Researcher: The target is RNA polymerase-associated protein CTR9-like, from Bilateria, possibly a single domain of it.

Target sequence: MAAGSIEIPLRDTDEVIELDLDQLPEGDEVLSILRQEVAPLHIWVTLALEYYKSNYVEDFVKILDASRTDAGLDYPNFERDQMRALDTLAAFYVQKAHKEKNKDKKRELFTQATLLYTTADKIIMYDQLKLISFSIITVISAHKFGFSFLETL

Starting minibinder sequence: GIYEITMEYFKSIMSEENYKIVEKLFKKYFETGDEKLIDLIFYYVLGMPYSDFDLLKYVDFIDKLNEFVIKKLKESQ

A model of the two together, with the target as the first chain:
Amino acid sequence: MAAGSIEIPLRDTDEVIELDLDQLPEGDEVLSILRQEVAPLHIWVTLALEYYKSNYVEDFVKILDASRTDAGLDYPNFERDQMRALDTLAAFYVQKAHKEKNKDKKRELFTQATLLYTTADKIIMYDQLKLISFSIITVISAHKFGFSFLETL
Amino acid sequence: GIYEITMEYFKSIMSEENYKIVEKLFKKYFETGDEKLIDLIFYYVLGMPYSDFDLLKYVDFIDKLNEFVIKKLKESQ
């Protein structure tokens, strides 16, 4: 097999659905499979990134966003994959915001990234973690000026 | 806490010279709130500009950092 593949485990058997990375199905089709099998979150994240690599950006977003409610979490250390999904999507919105020329749309994109960071922060620790604050500031720093009173101090 | 674990990770993955720069930038950021310092931290930690970064490289870096942090937190709990 010359191209890579990703396996989606079936919930009722020891079998898998093998997806060829050279021939990714439509995003809605893979999303239906992921939901039906309640695939582990790390598979959702891996597949979403493959859609991103193939320039199917809309499908990348759709899969990551749906994973927040629909992915299977019955495995050890699933929290790492929750953070990975949220950090990935947040970083995507920051990247998109940097390329956006319309100031209102740019601010909206940074706001979306901030909301995702806030969700990730709650997953790993409820306390004010310096790392998580650094990640937010590094990725969404221009956006923070819009919601912070630091400019008024 | 998380900051110390993060800095431990940074120390393990970069030159001593770059680590000292990153440490000073964080301290200055905490003192001043100057957002431009985050751009410099991003450059020294990731090797790419905040305004034009590779998503896949960024995601890989953050995943490894988060893995290290989570492991250290579980060991200390």

Modeller: All structures and binding effects here are computed rather than measured, so they may be mistaken.

Researcher: What does I62Q do, in the binder's fourth helix?

Modeller: It is predicted to improve binding. The isoleucine only rests against target D87, whereas glutamine hydrogen bonds to D87, S135 and T138. Binder Y58 also gains a hydrogen bond to D87, though binder N66 loses its own and binder D63 loses its salt bridge to target R80. An amide, able to donate and accept hydrogen bonds, probably suits this polar spot better than a hydrocarbon. This design becomes the reference, the one that new designs build on and are compared with.

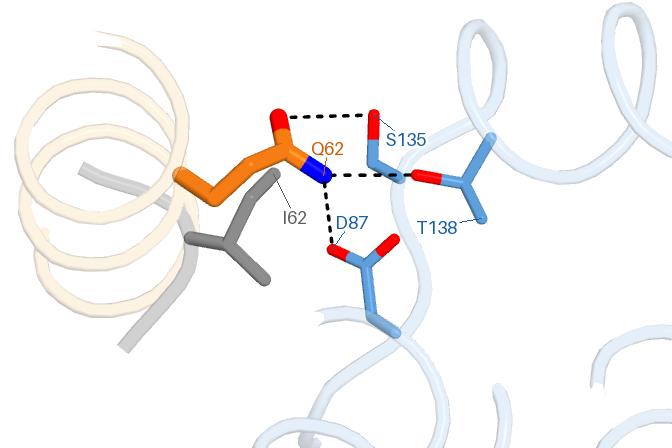
I62Q beside target D87, S135 and T138, with the old side chain gray, the new one orange and target residues blue. Throughout, dashed lines are the polar contacts of just the one model drawn; the description keeps to bonds found in a majority of the models.

Researcher: And G1D, M48K and S51P together, all in binder loops?

Modeller: Predicted affinity increases. Positions 1 and 48 make no lasting target contact before or after. S51 only grazes target H98, while P51 lies against it and hydrogen bonds through its backbone to target Q95. Binder Y50 lets go of H98, but binder D39 gains a salt bridge to target K144. Proline may steady the loop, although no substitution can be credited separately. All three enter the reference.

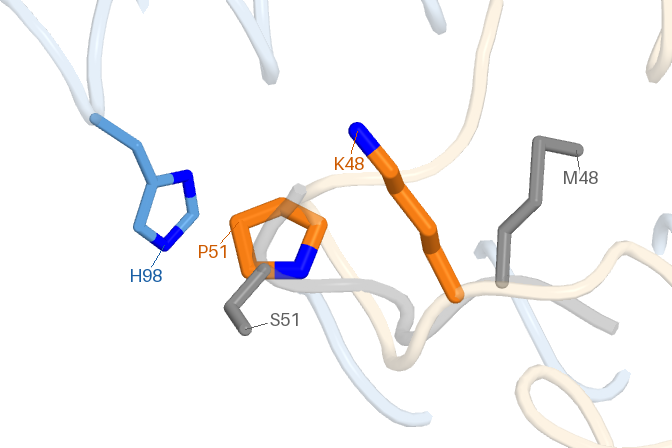
S51P and M48K, shown with target H98.

Researcher: What about F53L, in the loop before the fourth helix?

Modeller: That is computed to be strongly unfavorable. Leucine keeps the backbone hydrogen bond to target Q95 but loses the ring's packing against it, and binder P51 loses its bond to Q95 too. The broad aromatic face may help seat this whole loop. F53 stays.

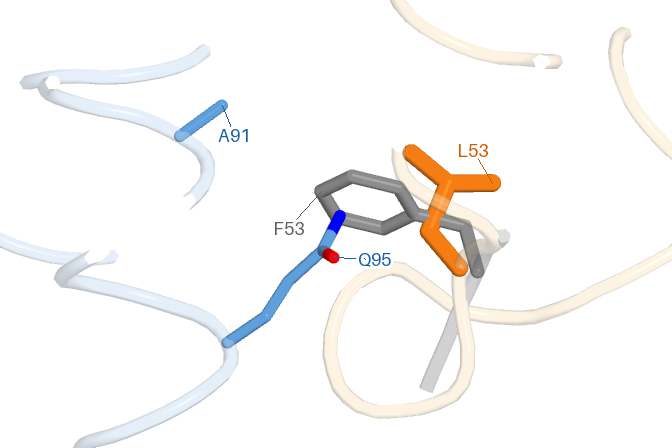
F53L with target A91 and Q95.

Researcher: How does I38L fare in the third helix?

Modeller: It is predicted to impair binding severely. Isoleucine touches target I140 and K144, and leucine keeps only I140. The hydrogen bond from binder Y29 to target H143 also goes, as does the contact of binder F26 with target I136. The two side chains are the same size, so the position of the branch probably matters. I38 is kept.

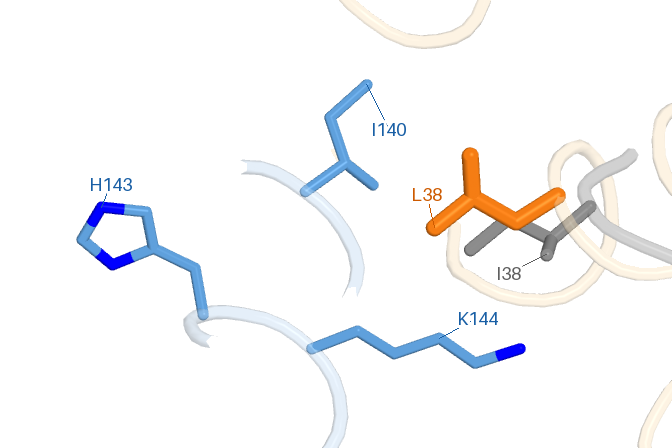
I38L with target I140, H143 and K144.

Researcher: What happens with Y29W, in the second helix?

Modeller: It is predicted to be harmless, with no clear gain. Both rings lie against target I140 and H143, but tryptophan lacks the tyrosine's hydrogen bond to H143. That suggests the aromatic packing counts for more than the bond. The reference keeps Y29.

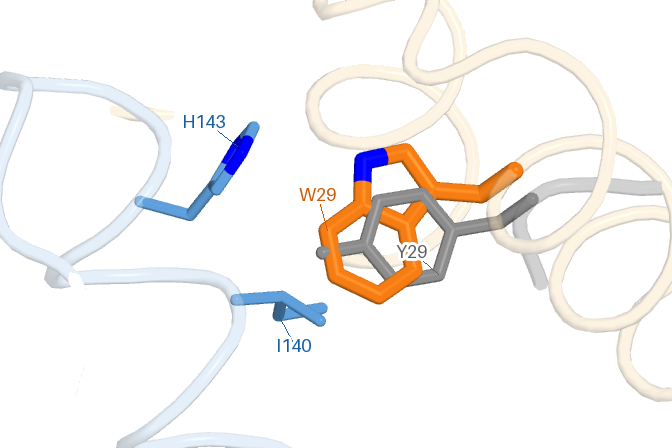
Y29W with target I140 and H143.

Researcher: And L56K, in the fourth helix?

Modeller: Predicted affinity decreases sharply. Leucine sits against target Y52 and K53, while lysine retains only K53. The likely costs are lost hydrophobic contact with the tyrosine ring and a positive charge placed near another. L56 remains.

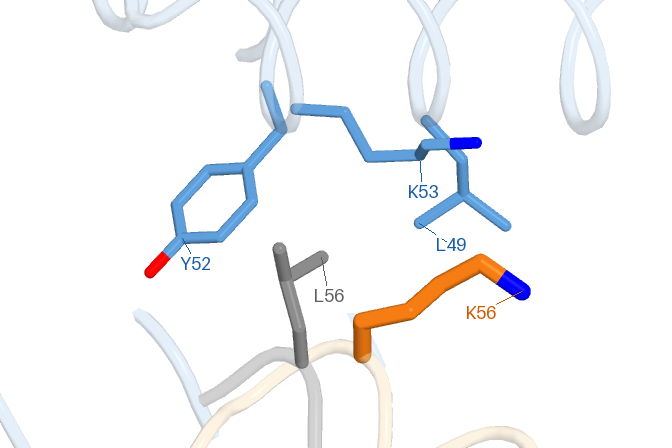
L56K with target L49, Y52 and K53.

Researcher: What does V59P do in the same helix?

Modeller: It is predicted to be very harmful. Valine nestles against target L49 and T88. With proline the binder cannot be placed reliably, so there are no new contacts to interpret. Proline lacks the backbone NH that a helix needs and may distort this one. The design is set aside.

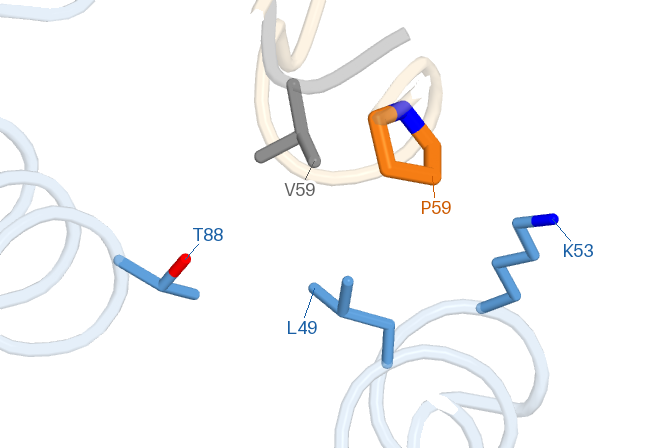
V59P with target L49, K53 and T88.

Researcher: And V59E?

Modeller: This substitution is computed to be favorable. Glutamate preserves the contacts with target L49 and T88 and adds a salt bridge to target R84. Its methylene groups seem to stand in for valine while its carboxylate reaches the arginine. Farther off, binder E35 comes to lie against target K144 and F147. E59 joins the reference.

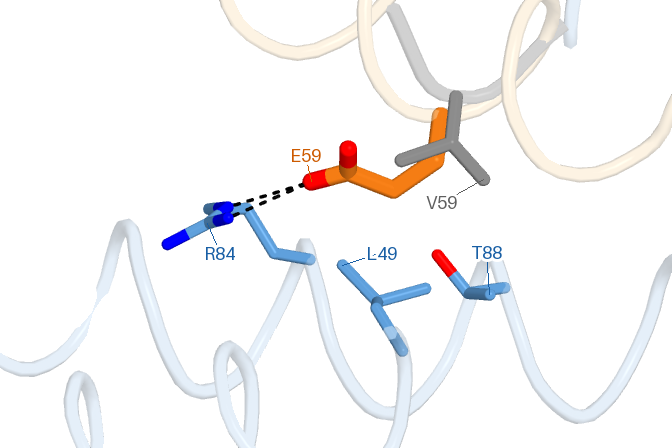
V59E with target L49, R84 and T88.

Researcher: How about E35L, in the third helix?

Modeller: Predicted affinity decreases greatly. Leucine leaves the glutamate's partners, target K144 and F147, for target I140, and the binder shifts on the target. Binder I2 and F26 lose target I136, and binder F10 loses target I137. The new hydrophobic contact may favor a poorer overall placement. E35 stays.

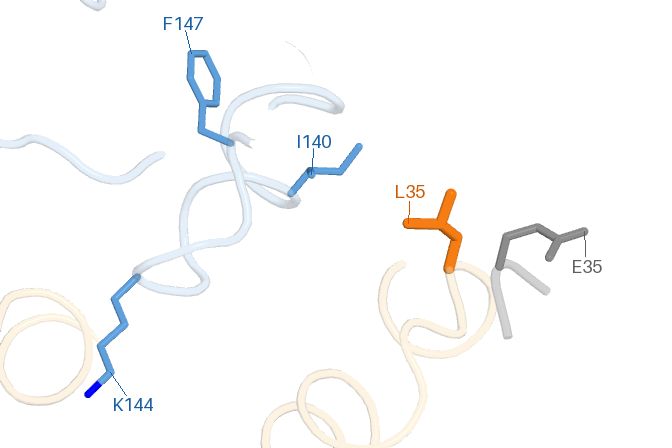
E35L with target I140, K144 and F147.

Researcher: What about L56A?

Modeller: It is predicted to impair binding badly. In the current reference, leucine reaches target L49 as well as Y52 and K53, and alanine falls short of L49. Binder Y50 also loses packing against target H98 and S141. Together with the lysine result, this suggests that the site needs both bulk and hydrophobicity, so L56 is retained.

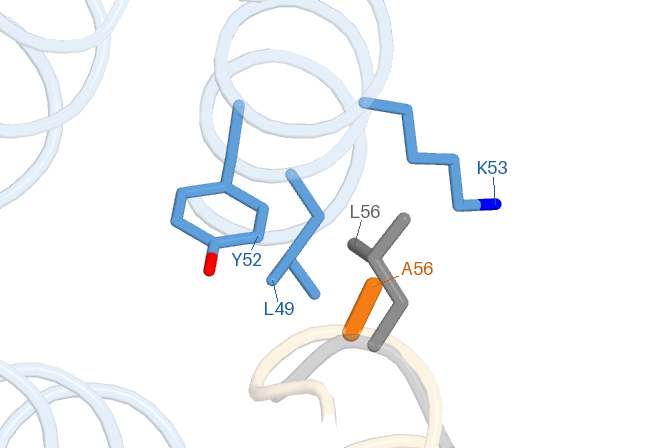
L56A with target L49, Y52 and K53.

Researcher: What is the effect of D63I, farther along the fourth helix?

Modeller: It is computed to be highly unfavorable. Aspartate here forms salt bridges with target R80 and R84, plus a backbone hydrogen bond to R80. Isoleucine merely leans on R84. Binder E67 loses its salt bridge to R80 as well, so the aspartate probably anchors a wider charged network. D63 stays.

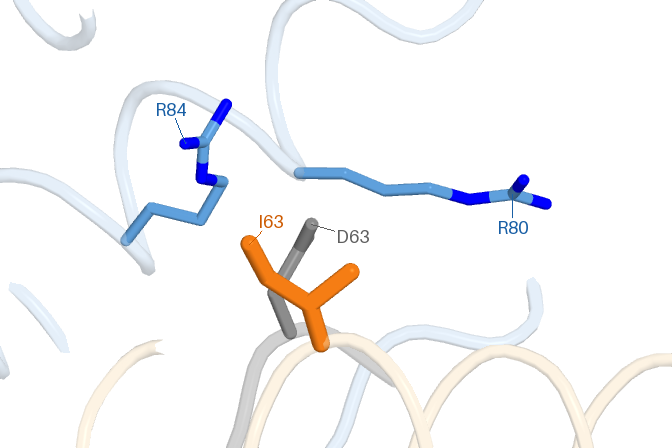
D63I with target R80 and R84.

Researcher: And K36S, F53L and L73Y combined?

Modeller: The combination is predicted to be very harmful. In the reference, binder K36 skims target K144, F53 lies against target A91 and Q95, and L73 touches target L131. The new design has no dependable bound position. F53L is a plausible contributor, given its effect alone, but the roles of the other two are unknown. None is adopted.

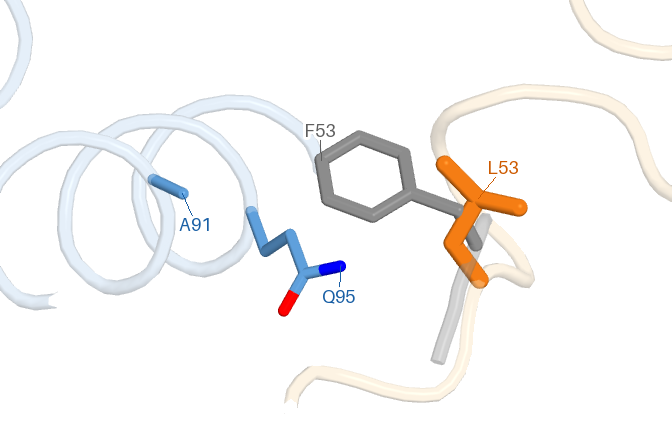
F53L with target A91 and Q95.

Researcher: What does Q77T do at the binder's C-terminus?

Modeller: Predicted affinity is essentially unchanged. Glutamine only brushes target L129 and L131, and threonine makes no persistent contact, so there seems little to lose here. The reference keeps Q77.

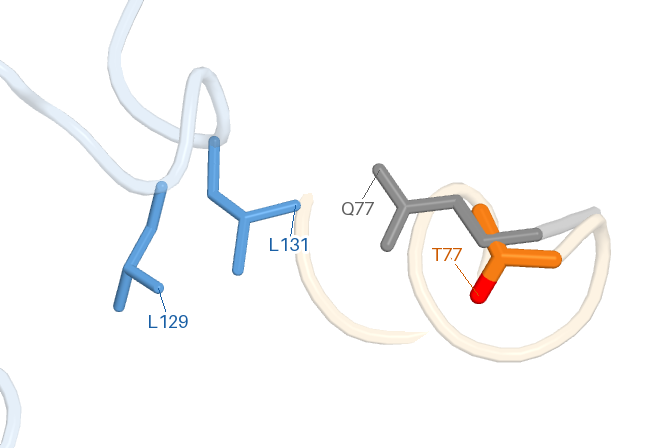
Q77T with target L129 and L131.

Researcher: How does D63K compare with the reference?

Modeller: It is predicted to impair binding. Lysine still touches target R84, but a positive charge near that arginine replaces the salt bridges to R80 and R84. Binder E67 again loses R80. Isoleucine fares even worse without any charge, so the missing carboxylate is a likelier common cause than repulsion. D63 is kept.

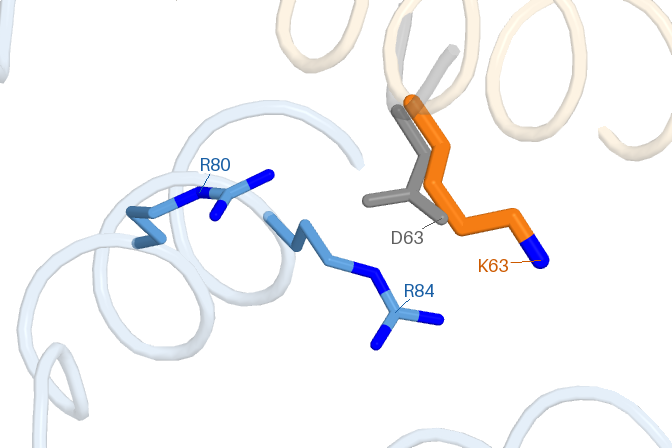
D63K with target R80 and R84.

Researcher: What about F26L, Y29W and Y50L together?

Modeller: Predicted affinity decreases steeply. Position 26, in the second helix, loses target I136 and I140. W29 only grazes I140 and leaves target H143. Y50 spans target V94, H98, S141 and K144 and hydrogen bonds to H98, whereas leucine simply touches H98. The binder also shifts. Y29W is tolerated alone, which casts suspicion on the two lost rings, but the effects cannot be separated. The reference stands.

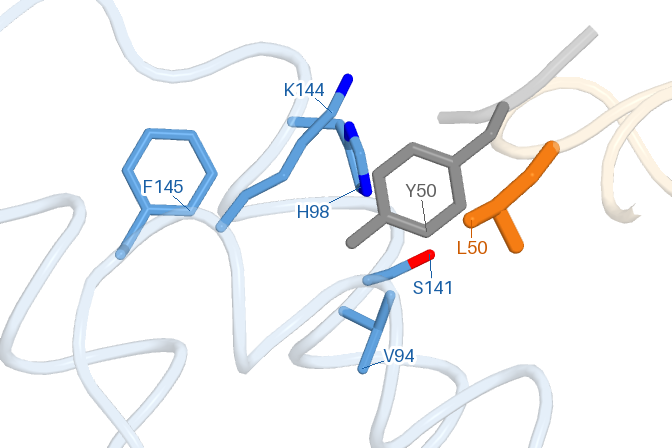
Y50L with target V94, H98, S141, K144 and F145.

Researcher: And T6A, in the first helix?

Modeller: It is predicted to be harmful. Threonine and alanine both make only glancing contact with target I136. Binder I2 loses I136, while binder F10 and F30 gain it. These contacts do not clearly explain the decline. T6 remains.

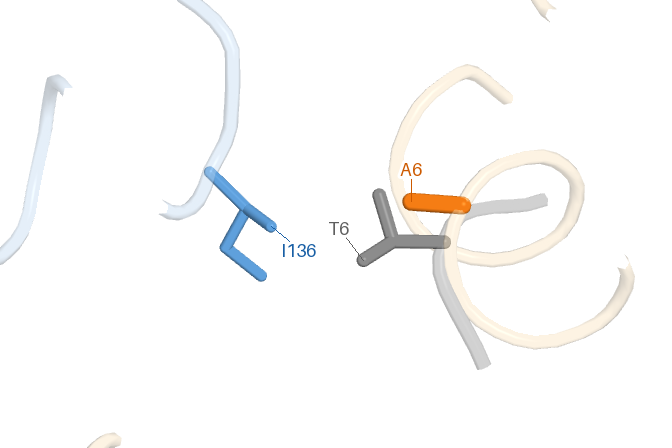
T6A with target I136.

Researcher: What happens with F10V, I41L and Y50E together?

Modeller: They are computed to be strongly unfavorable. In the reference, F10 in the first helix touches target I137, I41 in the third touches target I140, and Y50 reaches from target V94 and H98 to S141 and K144. After the substitutions, no trustworthy placement emerges. Losing two rings and adding a charge could disturb the interface or the binder's fold, but no single substitution can be blamed. None is carried forward.

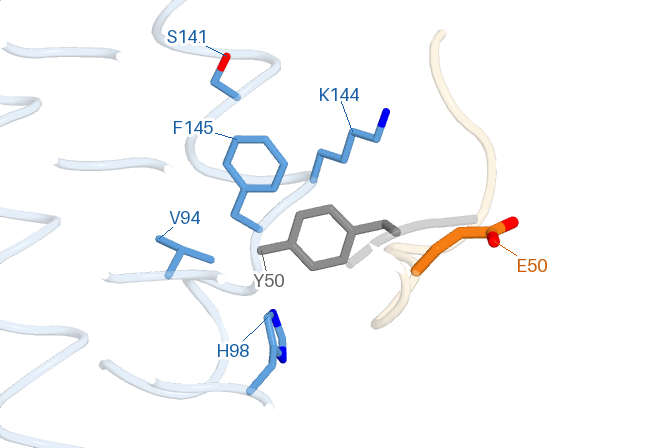
Y50E with target V94, H98, S141, K144 and F145.

Researcher: Which design is best overall?

Modeller: The one carrying G1D, M48K, S51P, V59E and I62Q. Its predicted binding is far better than that of the starting design, and its interface is modelled with confidence.

Final sequence: DIYEITMEYFKSIMSEENYKIVEKLFKKYFETGDEKLIDLIFYYVLGKPYPDFDLLKYEDFQDKLNEFVIKKLKESQ

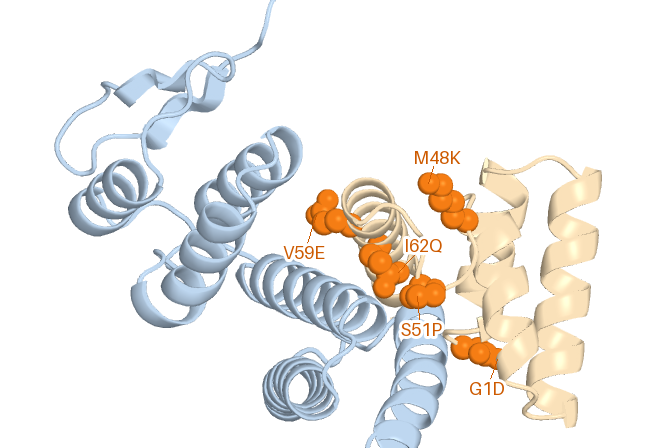
The whole final complex, with the target pale blue, the binder pale orange and side chains that differ from the start as orange spheres.

Researcher: What does this target want from a binder?

Modeller: The predictions favor a fourth helix that follows the target's changing chemistry. That means a bulky hydrophobe at binder position 56 against target L49 and Y52, acidic residues at 59 and 63 facing target R84 and R80, and an amide at 62 among target D87, S135 and T138. Binder L55 and E67 extend the hydrophobic and charged patches, though neither is varied.

In the preceding loop, they favor phenylalanine at 53 against target A91 and Q95. P51 and Y50 next to target H98 also look useful, with support only from combined substitutions. Around target I140, H143 and K144, the preference is for isoleucine at 38, an aromatic ring at 29 and glutamate at 35. Threonine is favored over alanine at 6, for unclear reasons.

The predictions argue against proline at 59, a small or positively charged residue at 56, and removing the acid at 63. They also warn against assuming that leucine is a safe replacement, since it is computed to be costly at 35, 38 and 53.